Shaping a minibinder against human Mucin-6

Target sequence, from Mucin-6 (MUC6): GHCSLEGGSFVTTFDARPYRFHGTCTYILLQSPQLPEDGALMAVYDKSGVSHSETSLVAVVYLSRQDKIVISQDEVVTNNGEAKWLPYKTRNITVFRQTSTHLQMATSFGLELVVQLRPIFQAYVTVGPQFRGQTRGLCGNFNGDTTDDFTTSMGIAEGTASLFVDSWRAGNCPAALERETDPCS

Starting binder sequence: GSAEEIRKLVEDAKKELEEARRLFEEAKRLAEEGNLEEALRLLTEAIYELWEAIFELTEAAYLAGDERLTEELERLAEELLKLIIEVMRLYVEIEREE

Predicted starting complex, target first:
């Protein structure tokens, strides 16, 4: 299964459903019982500062009871607040520089993350087949059906991305706003 | 209806492609003049424009479902892919020189 975070705030779910949103928060990207120690993958968005996009990805966070690994737009990797030289390894996780512009987090539990640092910050999440039907968050539920990929944290399938995205906030931040139209004039 | 939404998405993608082309040409000119910092800034703007266009075509394809895409839509997607590769290559090339 593949989930992508590209451009400003563009997401394609594990079931290939594309959507966009506007938000300046930390969001739960992926939760699953297949992730050890209550693990979750999260995405941090902020104002882009670029006239052609309102918000963009600025960090990806893997959080469990043992680790809080942050891969940020400034190319610094931390675990539990401490900066790490790459390659960085725990028992189950290795973070390394794949190319001059890409970092990779490989795991023993079927999660793989590739982060493009330049020219813009983008992320690509890959999960093994054991995750099928067992995911929650912005990447959807991985059940082969796009009609319920907008399932909220309360288990309600929504028809719009904005309510869905807002339900997956992982911090104290403003509700995500979806623009119905671009300004014209 | 869906057909109207698809047409609007395609039209917006065309506008973004044209703006990205303008930014790319200006960035090349700036790089030749030695203004590498500004060239990188314009390439970044162009990359964001191109991702907007790519998303609009992706959404149009999603809305079309099983329907065959028009020759115009397929040609436009091919133009976007070619340009984003050129923009990214120039960005990396300039960044390496500085």

The site on the target spans strands bearing Glu6, Phe10, Thr12, Arg17 through Arg20, and Gln122. Loops add Gly7, Val50, His52, Thr146 and the stretch Arg118, Pro119 and Ile120. The 98-residue binder meets this surface with its second and third helices.

All structures and binding outcomes here are computed predictions, and none comes from an experiment. Each design is compared with its parent, the best design up to that point.

If you try W51L with T58M in the starting binder, what outcome do you anticipate? A predicted improvement. On the second helix, Leu51 keeps tryptophan's contact with target Gly7 but gives up Glu6 and a hydrogen bond to Gln122. Met58 reaches target Thr12 as well as Pro18, which threonine already touched. That longer reach may outweigh the losses, though the two substitutions are not tested separately. This design becomes the parent.

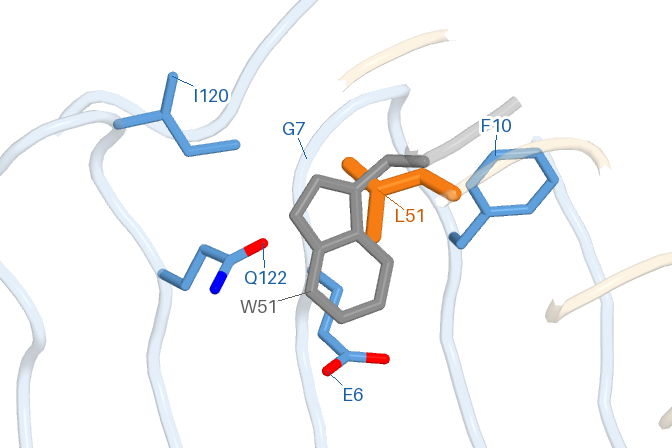
W51L near target Glu6, Gly7 and Gln122, with the old side chain gray, the new one orange and target residues blue. In every panel, a dashed line is a polar contact in that particular model; the text follows the consensus of the predictions, so the two can differ.

Would you rate I47W as positive, negative or null for affinity? Null, by prediction. The larger side chain on the second helix retains target Pro119 and Ile120, reaches Gln116 and hydrogen bonds to Gln122. However, the binder's neighboring Tyr48 loses target Gly7 and Val50, which may cancel the gain. The parent stays.

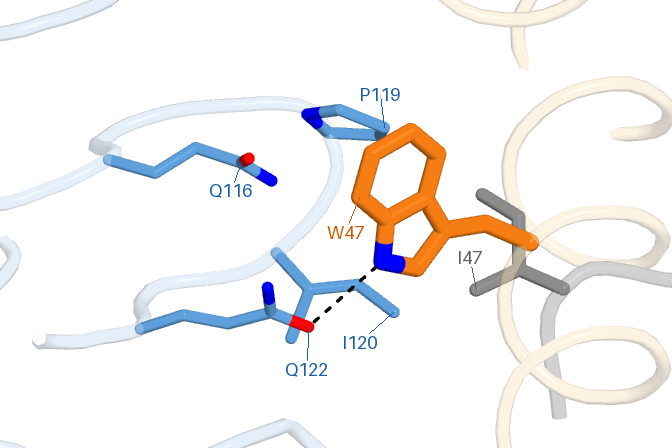
I47W beside target Gln116, Pro119, Ile120 and Gln122.

Does a design with Y48G and L51H hold onto the target as well as before? No, it is predicted to hold on far less well. Binder Tyr48 lies against target Gly7, Val50, His52 and Ile120, whereas glycine only grazes the site. His51 picks up target Glu6 and a hydrogen bond to Gln122, evidently too little to compensate. Losing the tyrosine ring is the likelier cause, and glycine also tends to destabilize helices. Both substitutions are dropped.

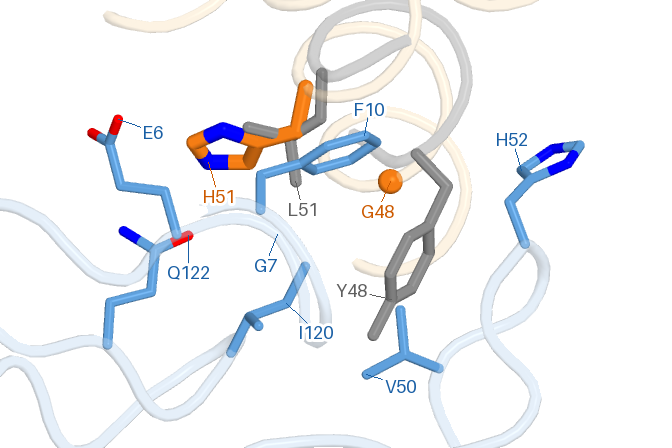
Y48G and L51H among target Gly7, Val50, His52, Ile120 and Gln122.

What would you anticipate from M58L? Essentially no change in predicted binding. Leucine keeps methionine's contact with target Pro18 but loses Thr12, and binder Glu52 slips off target Phe10. Simply touching Thr12 therefore seems to be worth little. The parent keeps Met58.

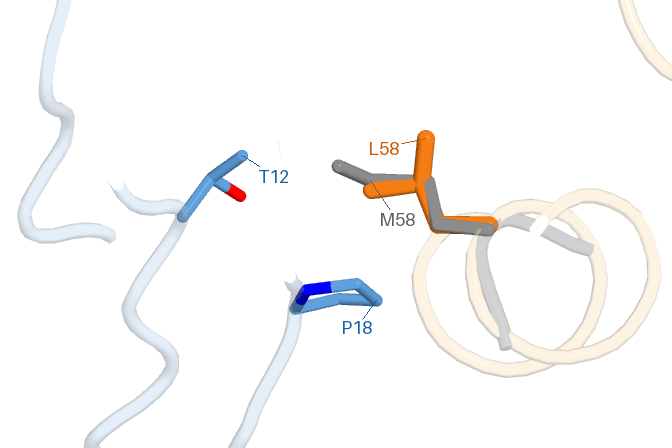
M58L next to target Thr12 and Pro18.

Is M58R with I84M positive, negative or null for affinity? Slightly positive, as computed. Arg58 still rests on target Pro18, and it adds a hydrogen bond to Thr12 and a salt bridge to Glu6. Position 84, on the third helix, has no lasting target contact with either side chain. Pairing a positive charge with the target's glutamate is thus the more plausible source of the gain. Both substitutions carry forward.

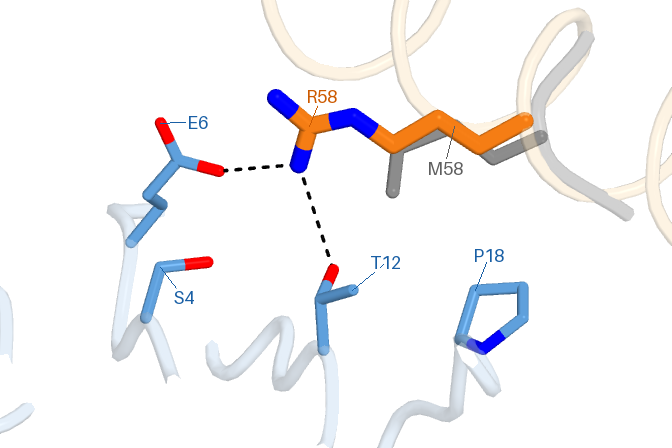
M58R with target Ser4, Glu6, Thr12 and Pro18.

With Y62W and Y91I, does the binder hold on as well as its parent? No, modelled binding is weaker. On the second helix, Trp62 covers target Arg17, Pro18 and Thr146 as tyrosine did, but its hydrogen bond goes to Thr146 instead of Arg17. On the third, Ile91 still touches target Pro119. Such similar contacts do not clearly explain the decline, and either substitution could be responsible. Both tyrosines stay.

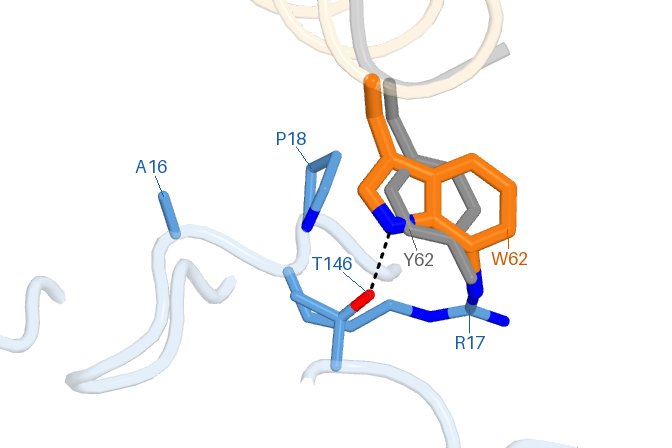
Y62W alongside target Arg17, Pro18 and Thr146.

If you try M84I with M88L, what do you expect? A slight improvement in predicted binding. Position 84 returns to isoleucine, still without a lasting target contact, while Leu88 on the third helix meets target Pro119 just as methionine did. The contacts leave this small gain unexplained. The design becomes the parent.

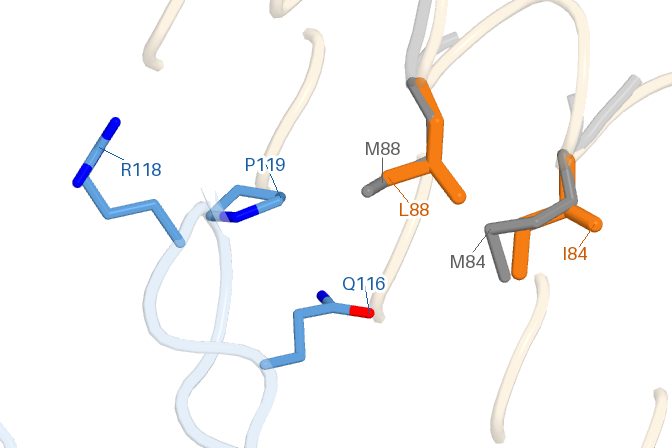
M88L and M84I, shown with target Gln116, Arg118 and Pro119.

How would you rate R41L with L88M for affinity? Most likely null, the prediction says. Position 41 on the second helix does not steadily engage the target before or after. Met88 adds target Ile120 to its Pro119 contact, but binder Thr44 and Ile47 both lose Ile120, so the packing appears mostly to be redistributed. The parent is unchanged.

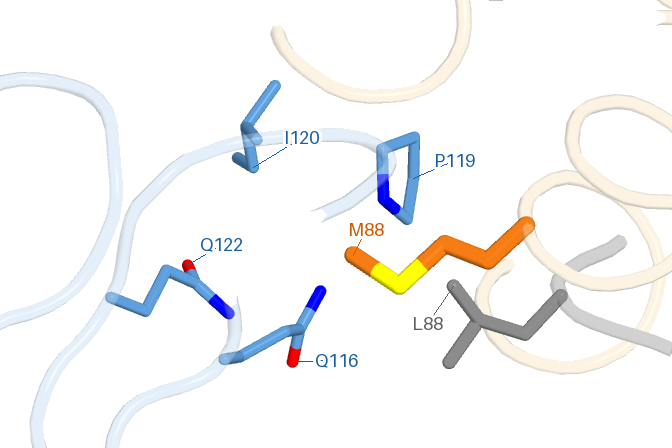
L88M near target Gln116, Pro119, Ile120 and Gln122.

Does a design carrying L51H, E52Y, V92L and E95D hold on as well as before? No, it is expected to bind less well. His51 gains a hydrogen bond to target Gln122. Next door, Tyr52 trades glutamate's salt bridge with target Arg20 for hydrogen bonds to Arg20 and Glu54. On the third helix, Leu92 only brushes the target, as valine did, and the shorter Asp95 keeps the salt bridge to target Arg118 but loses its packing there. The lost charge pair may contribute, but the substitutions cannot be separated. None is kept.

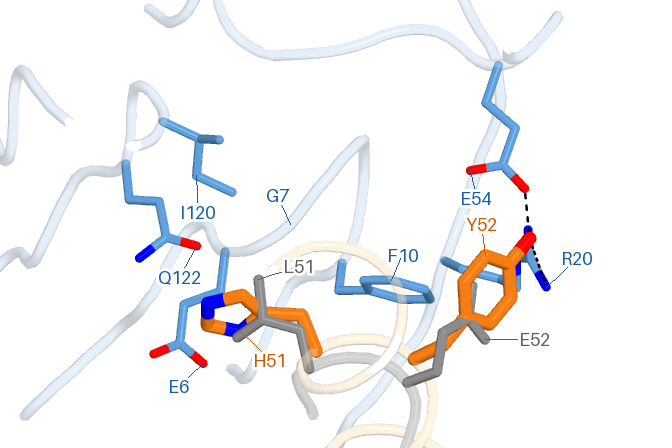
L51H and E52Y amid target Glu6, Phe10, Arg20, Glu54 and Gln122.

What outcome would you anticipate from K8Y, E52Y and R58L together? A large predicted decline. Position 8, on the first helix, stays out of the interface. Tyr52 again replaces the salt bridge to target Arg20 with a hydrogen bond, while Leu58 keeps target Pro18 but forfeits arginine's links to Glu6 and Thr12. Leucine was tolerated at 58 earlier, so the damage may come from Tyr52 or from losing both charge pairs at once. The parent stands.

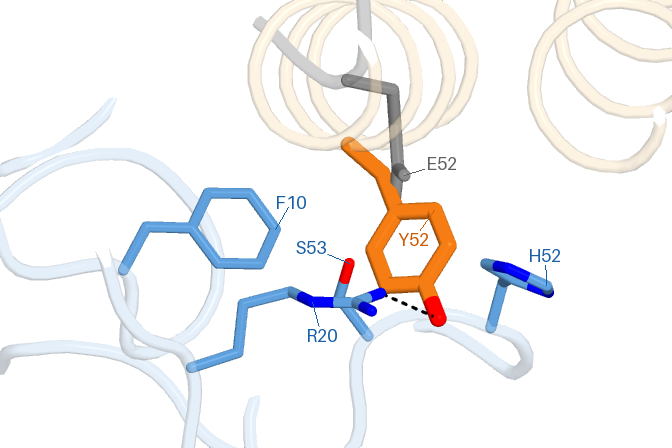
E52Y beside target Phe10, Arg20 and His52.

Would you rate L40E, A46S, E59L and L88M together as positive, negative or null? Positive for predicted affinity. Positions 40 and 46 on the second helix make no sustained target contact. Farther along, Leu59 settles against target Pro18, which glutamate hardly reached. Met88 adds target Thr101, and binder Tyr91 gains target Arg118. A nonpolar leucine suits a proline ring, and L88M brought no gain in an earlier pairing, so E59L is a plausible but unproven contributor. All four enter the parent.

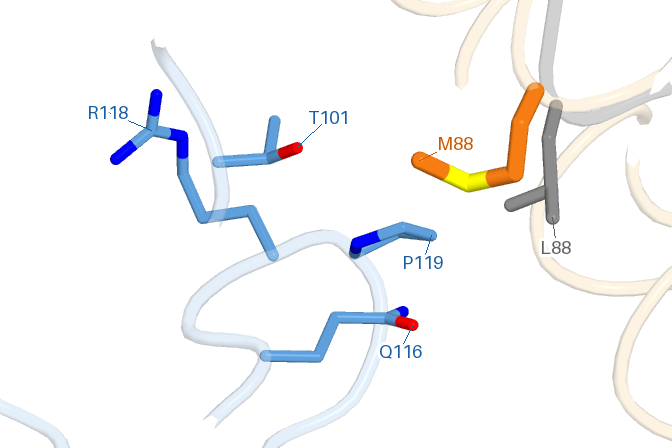
L88M with target Thr101, Gln116, Arg118 and Pro119.

Does the binder still hold on as well with E5K and L51W? Yes, about as well, by prediction. Lys5 on the first helix reaches target Asp182, where glutamate had no regular partner. Trp51 keeps leucine's contacts with target Glu6 and Gly7, adding Phe10 and a hydrogen bond to Gln122. Possibly offsetting this, hydrogen bonds disappear between binder Glu45 and target His52, and between binder Arg58 and target Thr12. Neither substitution is retained.

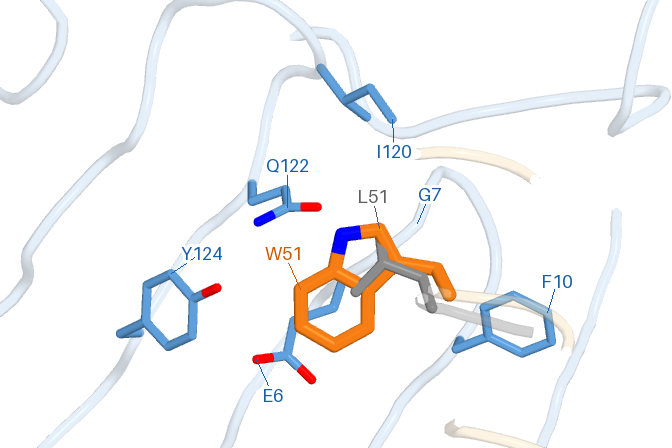
L51W among target Glu6, Gly7, Phe10 and Gln122.

If you try L51W alone, what do you anticipate? Essentially no change in computed binding. Tryptophan again gains target Phe10 and Gln122, but binder Tyr48 loses target Gly7, binder Glu52 loses its salt bridge, and binder Arg58 loses its hydrogen bond to target Thr12. The bulky ring seems to win contacts at its neighbors' expense. The parent keeps Leu51.

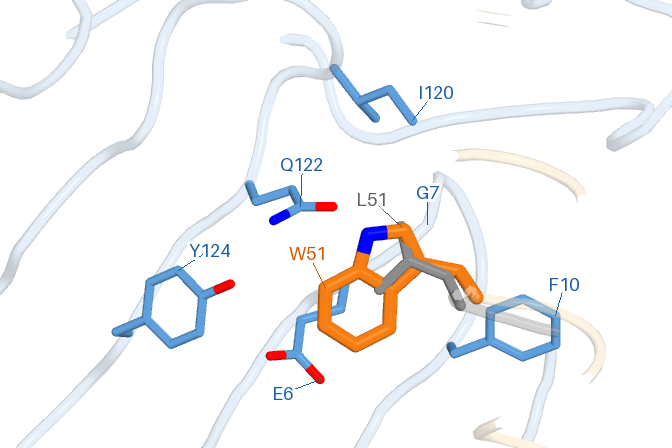
L51W with target Phe10, Ile120, Gln122 and Tyr124.

Is R58K with Y91Q positive, negative or null for affinity? Strongly negative, as modelled. Lys58 preserves arginine's links to target Glu6, Thr12 and Pro18. Gln91 stays on target Pro119 but loses Arg118, while binder Thr44 and Ile47 come away from Pro119 and binder Glu45 loses its hydrogen bond to target His52. An aromatic ring offers arginine and proline a broad face that glutamine lacks, so Y91Q is the likelier cause, although lysine could share the blame. Both substitutions are dropped.

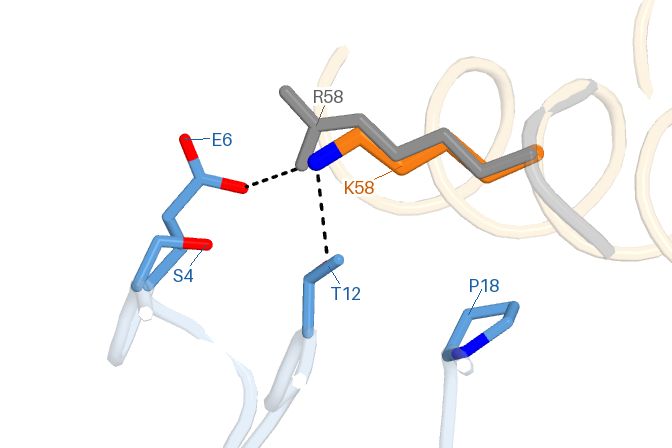
R58K next to target Ser4, Glu6, Thr12 and Pro18.

Does a design with I47L, L51W and E56K hold onto the target as well as before? Yes, and slightly better, by prediction. Leu47 keeps target Pro119 but releases Ile120, and position 56, also on the second helix, remains without a regular target partner. Trp51 reaches target Phe10 and Gln122, this time with the contacts of binder Tyr48, Glu52 and Arg58 intact. Since L51W alone is neutral, the accompanying substitutions appear to matter, perhaps because Leu47 makes room for the ring. All three carry forward.

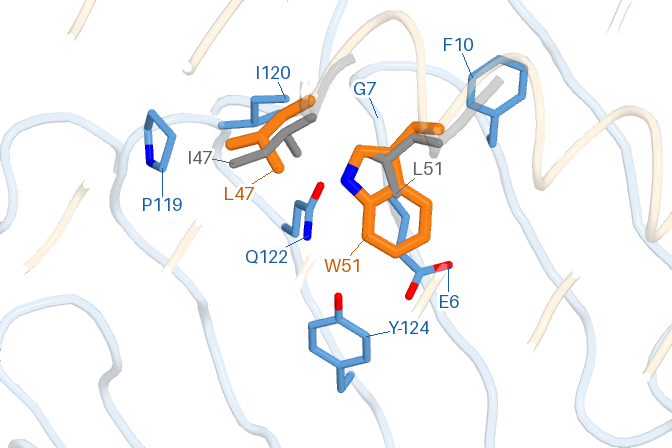
L51W and I47L near target Glu6, Phe10, Pro119, Ile120 and Gln122.

If you try E45Y, Y48T and Y91I together, what outcome do you anticipate? A large decline in predicted binding. On the second helix, Tyr45 gives up glutamate's hydrogen bond to target His52, and the small Thr48 loses tyrosine's hold on target Gly7, Val50, His52 and Ile120. Ile91 keeps target Pro119 but not Arg118. No single substitution can be blamed, though the result echoes the earlier declines on replacing either tyrosine. None is kept.

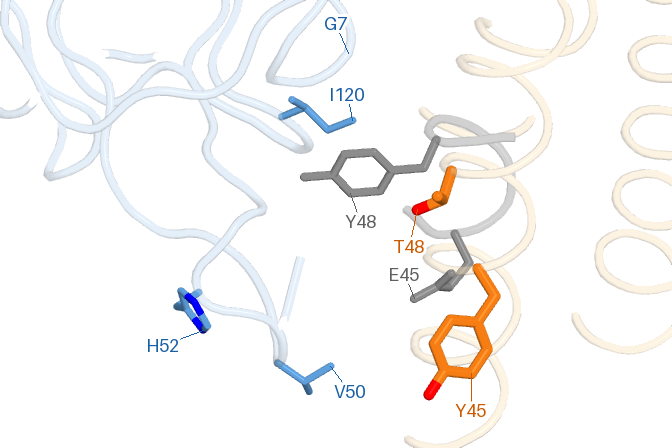
Y48T and E45Y beside target Gly7, Val50, His52 and Ile120.

The best design overall is the one that introduces I47L, L51W and E56K. It is predicted to bind far better than the starting binder, and its interface is modelled with confidence. Because positions 51, 84 and 88 end as they began, its net substitutions are L40E, A46S, I47L, E56K, T58R and E59L.

Final binder sequence: GSAEEIRKLVEDAKKELEEARRLFEEAKRLAEEGNLEEAERLLTESLYELWEAIFKLRLAAYLAGDERLTEELERLAEELLKLIIEVMRLYVEIEREE

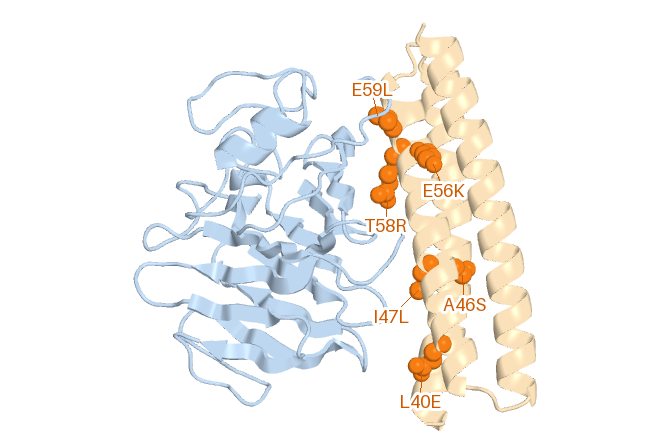
The whole final complex, with the target pale blue, the binder pale orange and the side chains that differ from the start as orange spheres.

Against this target, the predictions favor a second helix that combines aromatic packing with charge pairs. Tyr48 spans target Gly7, Val50, His52 and Ile120, Tyr62 meets target Arg17 and Thr146, and Phe55, never varied, covers target Phe10 and Pro18 through Arg20. Glutamate at 52 pairs with target Arg20, arginine at 58 pairs with target Glu6, and glutamate at 45 hydrogen bonds to target His52. Nonpolar side chains at 47 and 59 suit the target's prolines, while position 51 accepts leucine or tryptophan. On the third helix, the favored set is methionine or leucine at 88, tyrosine at 91 and glutamate at 95, gathered around target Arg118 and Pro119.

The predictions disfavor designs that replace the tyrosine at 48 or 91 or trade Glu52 for tyrosine, though each of these is tested only alongside other substitutions. They also give no reward for extra bulk at 47 or 51 when its new contacts come at the cost of those its neighbors already make.